# Substitutions in a minibinder against a glycosyl hydrolase family 32 domain protein

The target was a glycosyl hydrolase family 32 C-terminal domain-containing protein from Streptomyces.

Target sequence: MSSGTGTRTYFSGYGERVIPLPKELRRRPVVIETWGWIASLGFEVIGVTEPRGRYTERGLGSSGIGRERGHILLAPGECESVRIQRGWNMRGRWKIRFLDAMSVGELPREAKGGVSRVFQRPEPGTRLAVEFGDLGGRLAIYNEQGRCVRVLCGRSNRFRDVVVVPDAAGVLAVEGENLKWGSMHRWSLKVQP

Starting binder sequence: GLKFNVMVKLPREDPEDATLELDDKGKITITLPDGKKLNANLFMSEAQAVPVGKITVYLLTAKLTDQADPDDKQIGEVMLTEDQYKALEAAKAS

Predicted complex (target, then binder):
């Protein structure tokens, strides 16, 4: 409905490109949704700002491999633009979409992946079985100002846990301990009875 | 020991050729083209097998530490051929 206003939030291409954040999302938390292509190796997303004309970059995260959809969560004003660096994805197609962070989808009963994701927070009191592979990771809640307000679990190595979703408004993020690189942090979440 | 030519990607840099060596104590050193040596911890169990055309390559996350500066640590990626991956896997299992 609101996306029918002509504001462009979806981009695709080949090679390197600098893409400004949509104006409507500058003052809100943003999810960058990333999507590779069949047989694509991951690409890197770099945040760009030019405060007072001084060009500054910082790594934000990477896409998954192949068609795996990934998410990079940005605080309001964290960057002005993103630069797509091809990384291993030398000639592969890339796709990104900017989303209001609070409009992400629900967590399914069972979910797993190899790259960071953001979901609507499940009902408070929900029990989640959590597993992370050898690269570790964390499960956290970010509020509508894009601030981390709860870390439900997290370690830098393999672990399993059962956590209870707290009554804290926001979105649930599955993230690696170092999200700025294509580290594969295998994870699974399973809603418990 | 083992010695391979591999591809290494450091943060925000293009992949480049490097030399990977495994010594008889299981220590892995990666030597970059400029001669810089990195101690490497490869996460073999988290390797991603990626089909590229008719071959399979293995993409591994690596924790890399500059031998000349132990505080200079970073997360990189190493791309191995299937034969290289299997050789490293076999050497570490023994």
């Amino acid at each position: 409905m609101s996306s029918g206003t002509g504001t462009r939030t979806y981009f695709s291409g080949y090679g390197e490109r600098v893409i400004p954040l949509p104006k409507e999302l500058r003052r809100r938390p943003v999810v960058i949704e990333t999507w590779g292509w069949i047989a694509s190796l991951g690409f890197e997303v770099i945040g760009v700002t030019e405060p007072r004309g001084r060009y500054t970059e910082r790594g934000l995260g990477s896409s998954g491999i192949g068609r795996e959809r990934g998410h990079i969560l940005l605080a309001p004003g964290e960057c002005e633009s993103v630069r797509i660096q091809r990384g291993w994805n030398m000639r592969g197609r890339w796709k990104i979409r900017f989303l209001d962070a609070m409009s992400v989808g629900e967590l399914p009963r069972e979910a797993k992946g190899g790259v960071s994701r953001v979901f609507q927070r499940p009902e408070p009191g929900t029990r989640l079985a959590v597993e992370f592979g050898d690269l570790g990771g964390r499960l956290a809640i970010y509020n509508e100002q894009g601030r981390c307000v709860r870390v439900l679990c997290g370690r830098s190595n393999r672990f399993r846990d059962v956590v209870v979703v707290p009554d804290a408004a926001g979105v649930l993020a599955v993230e690696g301990e170092n999200l700025k690189w294509g580290s594969m942090h295998r994870w699974s979440l399973k809603v418990q009875p | 020991g083992l010695k391979f030519n591999v591809m290494v990607k450091l943060p925000r840099e293009d992949p480049e050729d490097a030399t990977l060596e495994l010594d008889d104590k299981g220590k892995i050193t990666i030597t970059l083209p400029d001669g810089k040596k990195l101690n490497a911890n490869l996460f073999m169990s988290e390797a991603q097998a990626v089909p590229v055309g008719k071959i399979t390559v293995y993409l591994l996350t690596a924790k890399l530490t500059d031998q000349a500066d132990p505080d200079d640590k970073q997360i990189g990626e190493v791309m191995l051929t299937e034969d290289q991956y299997k050789a490293l896997e076999a050497a570490k299992a023994s």

All structures and binding changes described here were predicted by computation, and none was measured.

## Strands facing target W88, L135 and L41

The first candidate carried T61V and E77Q. Binder T61 had rested against target L135, while E77 lay against target W88 and hydrogen-bonded to it. Were the binder to take on both substitutions, the predicted result would be improved binding. V61 and Q77 kept the same contacts. Valine plausibly suited the nonpolar leucine better, and glutamine offered the hydrogen bond without a charge, but their effects could not be separated. This candidate became the parent.

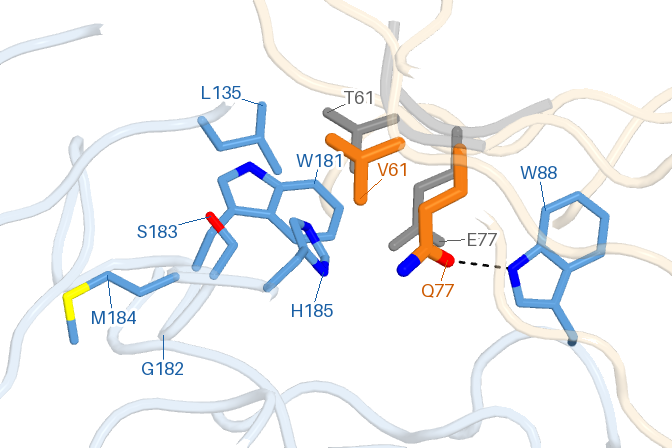
T61V and E77Q near target L135 and W88, with old side chains gray, new ones orange and target residues blue. The close-ups each come from a single predicted structure, whose polar contacts are dashed; the text counts only contacts that most of the models share.

Next came V50I and Q77S. V50 had touched target A39 and L41, and Q77 target W88. This form of the binder was predicted to grip the target less tightly. I50 kept only L41, while S77 still touched and hydrogen-bonded to W88. Either side chain may have fitted less well, and the parent was kept.

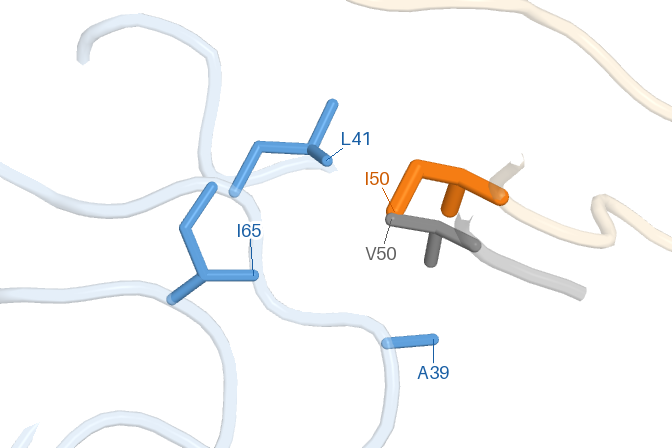
V50I beside target A39, L41 and I65.

## The strand along target R186 and I65

E46P and A47K changed adjacent strand positions. E46 had formed salt bridges with target R158 and R186 and a hydrogen bond to the backbone of target D134, despite their like charges. A47 only grazed R186. The model indicated severely impaired binding for the pair, which was dropped. No reliable bound arrangement emerged. Proline may have distorted the strand as well as removing the salt bridges, and lysine may have been repelled by the arginines.

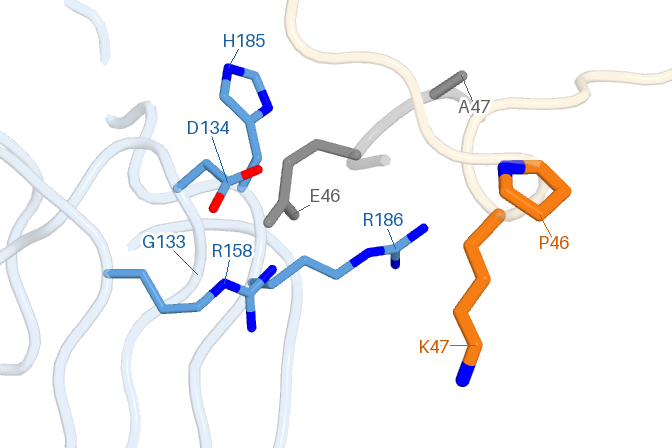
E46P and A47K overlaid on the parent's pose, near target D134, R158 and R186.

E13K and Q48W followed. Loop residue E13 had no lasting contact with the target, and Q48 touched only target I65. Together the substitutions greatly strengthened predicted binding. W48 spread across target I65, G114, M184 and R186, whereas K13 just brushed target Q85. Binder K9 also gained a hydrogen bond to Q85, and binder I75 and M79 reached target L179 and L41, respectively. Burial of the broad indole ring was the likeliest explanation, though it was not tested alone. Both substitutions were carried forward.

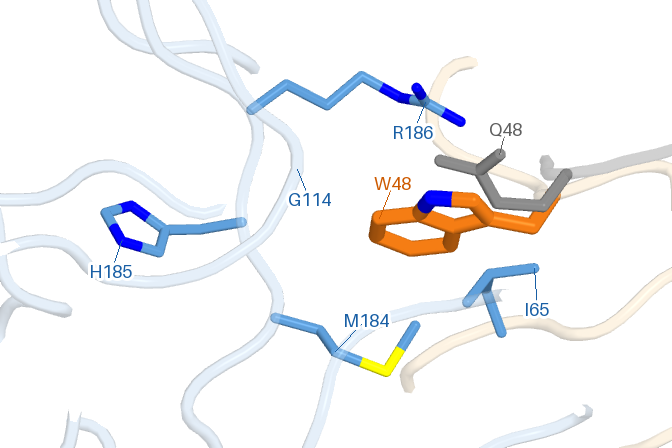
Q48W among target I65, G114, M184, H185 and R186.

## Strands across target W88, I65 and D134

Another candidate combined K63G with Q77W. K63 had lightly touched target S156 and L179, and Q77 was hydrogen-bonded to target W88. With these substitutions, the expected result would be weaker binding. G63 made no steady contact. W77 touched target E44, W88 and W181 but lacked the hydrogen bond, and binder M79 lost target L41. The extra packing may not have repaid the missing bond or the flexibility of glycine in a strand. The parent stayed.

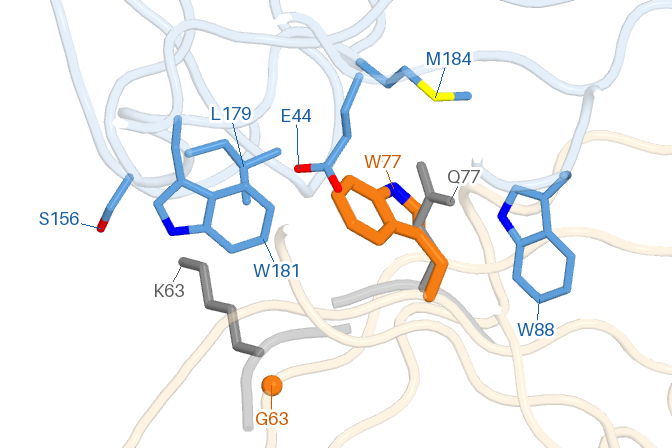
Q77W and K63G with target E44, W88, S156, L179 and W181.

W48D and V50K replaced the tryptophan lying on target I65, G114, M184 and R186 and the valine on target L41 and I65. This form was modelled as gripping far less tightly and was set aside. It could not be placed on the target with confidence, probably because two charges now faced a largely nonpolar surface, where shedding their water would be costly.

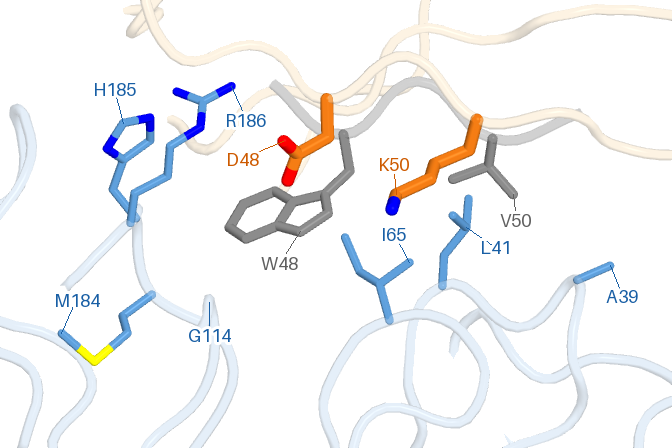
W48D and V50K near target L41, I65, M184 and R186.

E46Q was paired with K63R. E46 had bridged to target R158 and R186 and hydrogen-bonded to the target backbone, while K63 skimmed target S156 and L179. The calculation returned strongly impaired binding, so the parent was retained. No dependable pose was found. Glutamine has nearly the shape of glutamate but no charge, which pointed to the lost salt bridges, although the bulkier R63 could have contributed.

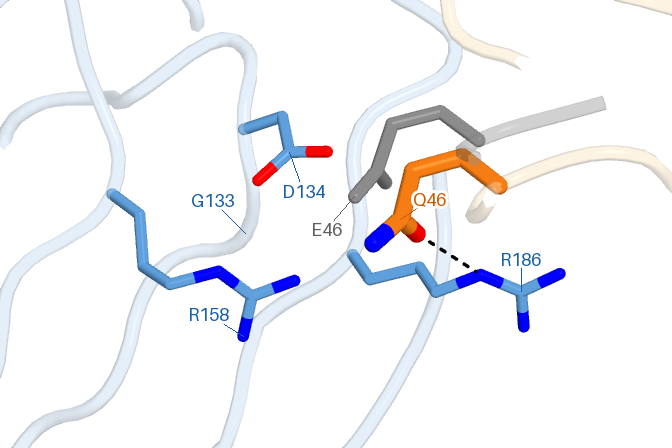
E46Q with target G133, D134, R158 and R186.

## Loop and strand contacts around target D134, R186 and W88

F43K and W48F altered two aromatic residues. F43, in a loop, had leaned on target D134 and L135, and W48 covered the target patch around I65 and M184. The pair sharply weakened predicted binding and was not kept. K43 retained D134 but lost L135 and sat near the like charge of target R158. F48 lost M184. Farther away, binder K9 and R12 lost their hydrogen bonds to target Q85, though binder V50, V52 and V61 gained packing. Repulsion at K43 was one plausible cause.

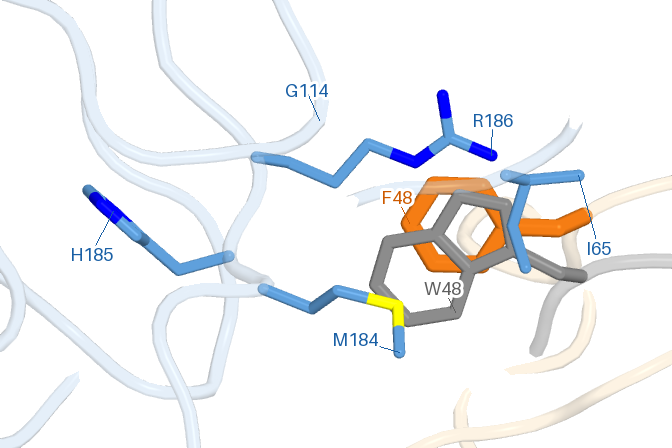
W48F against target I65, G114, M184, H185 and R186.

A47Y came with M79D. A47 had made a backbone hydrogen bond to target R186, and M79 lay on target L41 and W88. Were the binder to adopt both, a large loss of binding would be expected. Y47 lost the hydrogen bond and scarcely reached R186, while D79 kept only W88. The missing bond and a carboxylate on a nonpolar surface could each have outweighed the packing gained elsewhere. The parent was unchanged.

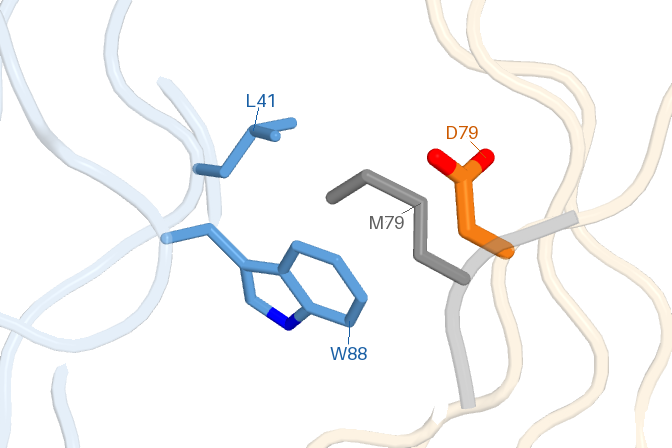
M79D beside target L41 and W88.

E46R and M79W replaced the glutamate paired with target R158 and R186 and the methionine on target L41 and W88. This form had a much looser predicted grip and was discarded. Its placement was too uncertain to assign contacts. An arginine facing two target arginines was probably unfavorable, and the effect of W79 remained unknown.

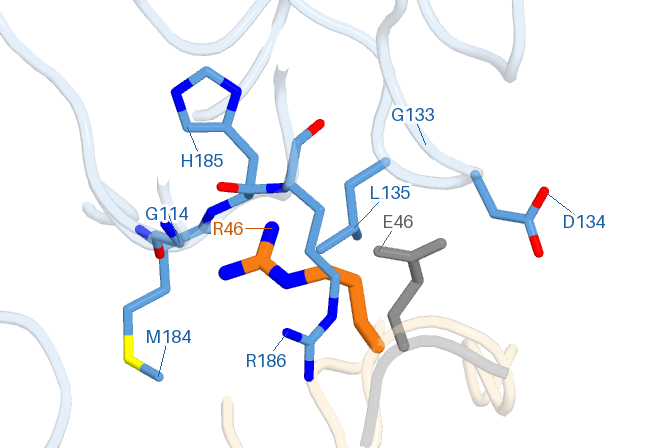
E46R overlaid on the parent's pose, near target D134, L135 and R186.

E46R was also combined with R12D. E46 had the same arginine partners, while loop residue R12 rested on target I46 and made backbone hydrogen bonds to target E44 and Q85. Modelling showed heavily impaired binding, and the parent stood. Again there was no trustworthy pose. The shared charge reversal at position 46 was the simplest explanation, though the short aspartate may also have given up the packing on I46.

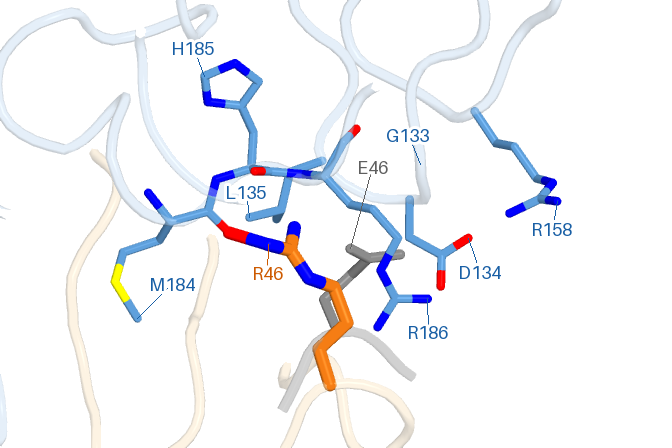
E46R among target D134, L135, R158 and R186.

## The loop beside target D134 and N157

F43G, made alone, removed the ring that had touched target D134 and L135. It strengthened predicted binding and gave the new parent. G43 hardly met D134, but binder E46 gained target L135, W48 gained target H185 and V52 gained target A39. Some contacts disappeared, including the hydrogen bond from binder S45 to D134. A smaller, more flexible loop residue may have let the adjoining strand settle better, without the charge that lysine had brought.

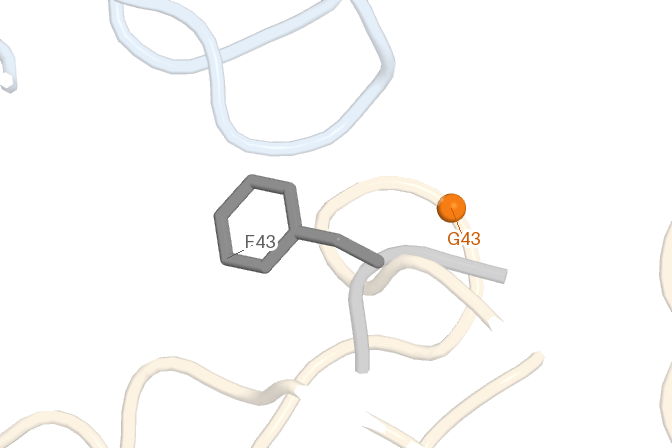
F43G with the old binder overlaid on the new pose and no target residue close enough to be drawn.

M44K changed the next loop residue, which had rested on target N157. If the binder took it on, predicted binding would stay about the same. K44 still touched N157, presumably because its long aliphatic stem could stand in for methionine. Binder R12 lost its hydrogen bond to target Q85 and K63 its contact with target W181, at little apparent cost. The parent kept M44.

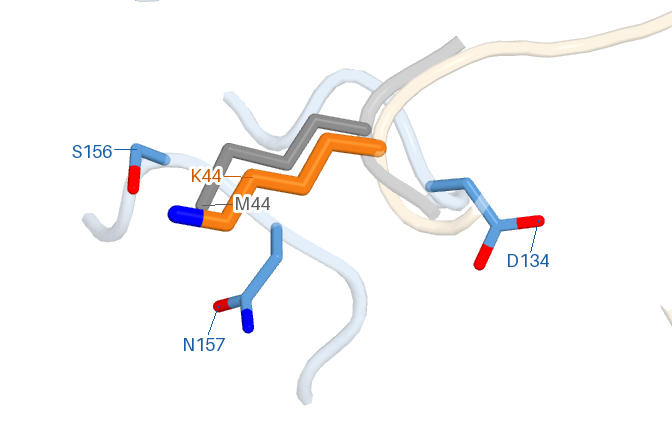
M44K near target D134, S156 and N157.

M44Y was then joined with E46F. M44 had touched target N157. In this parent, E46 lay against target G133, D134, L135 and R186 and hydrogen-bonded to the backbone of the last three. This form was computed to grip far less tightly and was dropped. Y44 kept N157. F46 packed against target L135, M184, H185 and R186 without hydrogen bonds, while binder W48 lost M184, H185 and R186. The new ring seemed to have both removed a polar anchor and displaced the tryptophan.

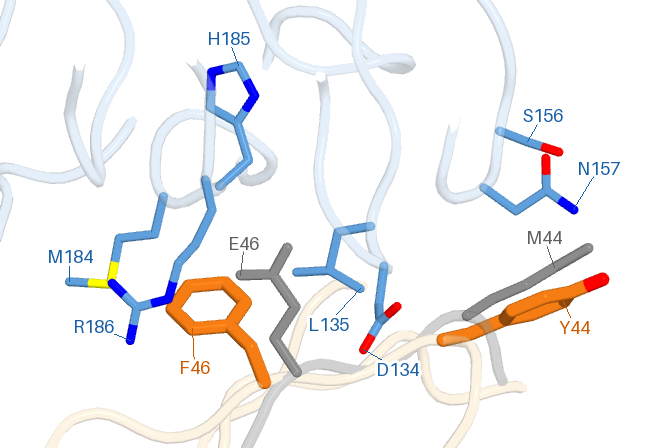
E46F and M44Y with target L135, N157, M184, H185 and R186.

## Strands over target M184, E177 and W88

W48F was next paired with A49L. W48 had covered target I65, G114, M184, H185 and R186, and A49 had no steady partner. The model reported improved binding, and this candidate became the parent. F48 held all the tryptophan's contacts, and L49 lightly touched I65. Binder E46 regained its salt bridge to R186. Binder P11 and R12 reached target W181 as K63 and K73 left it. Phenylalanine appeared sufficient for this patch, suggesting that the earlier loss with W48F owed more to F43K or to the different parent.

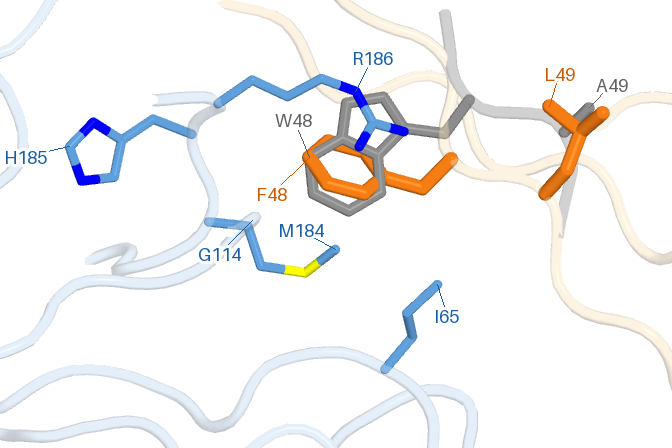
W48F and A49L beside target I65, G114, M184, H185 and R186.

K63W and Q77F replaced two polar strand residues. K63 had by now formed a salt bridge with target E177, hydrogen bonds to the backbone of target L135 and S156, and packing against target L135 and L179. Q77 still hydrogen-bonded to target W88. The pair greatly weakened predicted binding and was not adopted. No bound pose could be assigned reliably. The rings probably could not replace these polar interactions and may have crowded the interface.

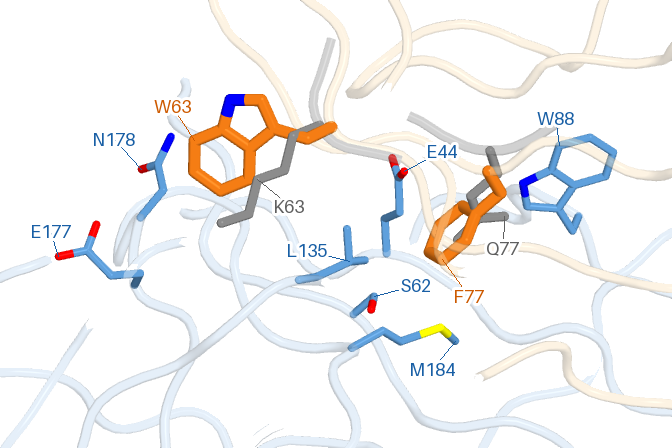
K63W and Q77F near target W88, L135, E177 and M184.

## The whole interface

The best design carried F43G, Q48F, A49L, T61V, E77Q and E13K. It was predicted to bind far better than the starting binder, with a confidently modelled interface.

Final binder sequence: GLKFNVMVKLPRKDPEDATLELDDKGKITITLPDGKKLNANLGMSEAFLVPVGKITVYLLVAKLTDQADPDDKQIGQVMLTEDQYKALEAAKAS

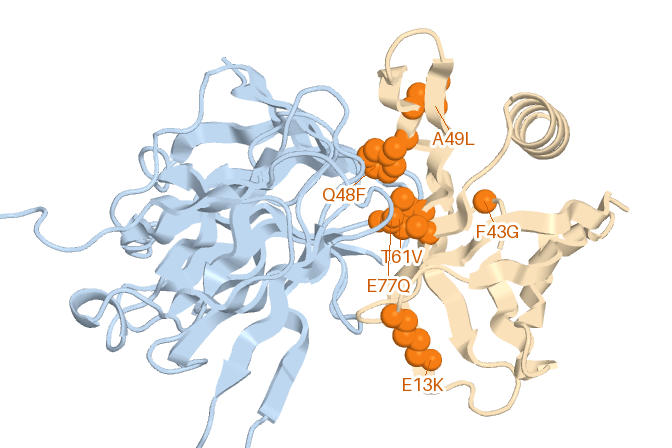
The final complex, with the target pale blue, the binder pale orange and side chains that differ from the start as orange spheres.

The predictions favored a binder strand anchored by glutamate at 46, facing target R158, R186 and the D134 backbone, and by an aromatic ring at 48, covering the target patch around I65 and M184. On the same strand they favored a backbone hydrogen bond from A47 and a compact nonpolar residue at 50. Neighboring strands did best with valine at 61 on target L135, lysine at 63 near target E177, and glutamine at 77 and methionine at 79 on target W88. Glycine was preferred to phenylalanine at loop position 43, while 44 accepted methionine or lysine.

The predictions disfavored candidates that replaced E46, put charges at 48, 50 or 79, brought positive residues near the target arginines, or placed large rings at 63 or 77. Most substitutions were made in pairs, so only F43G and M44K could be judged individually.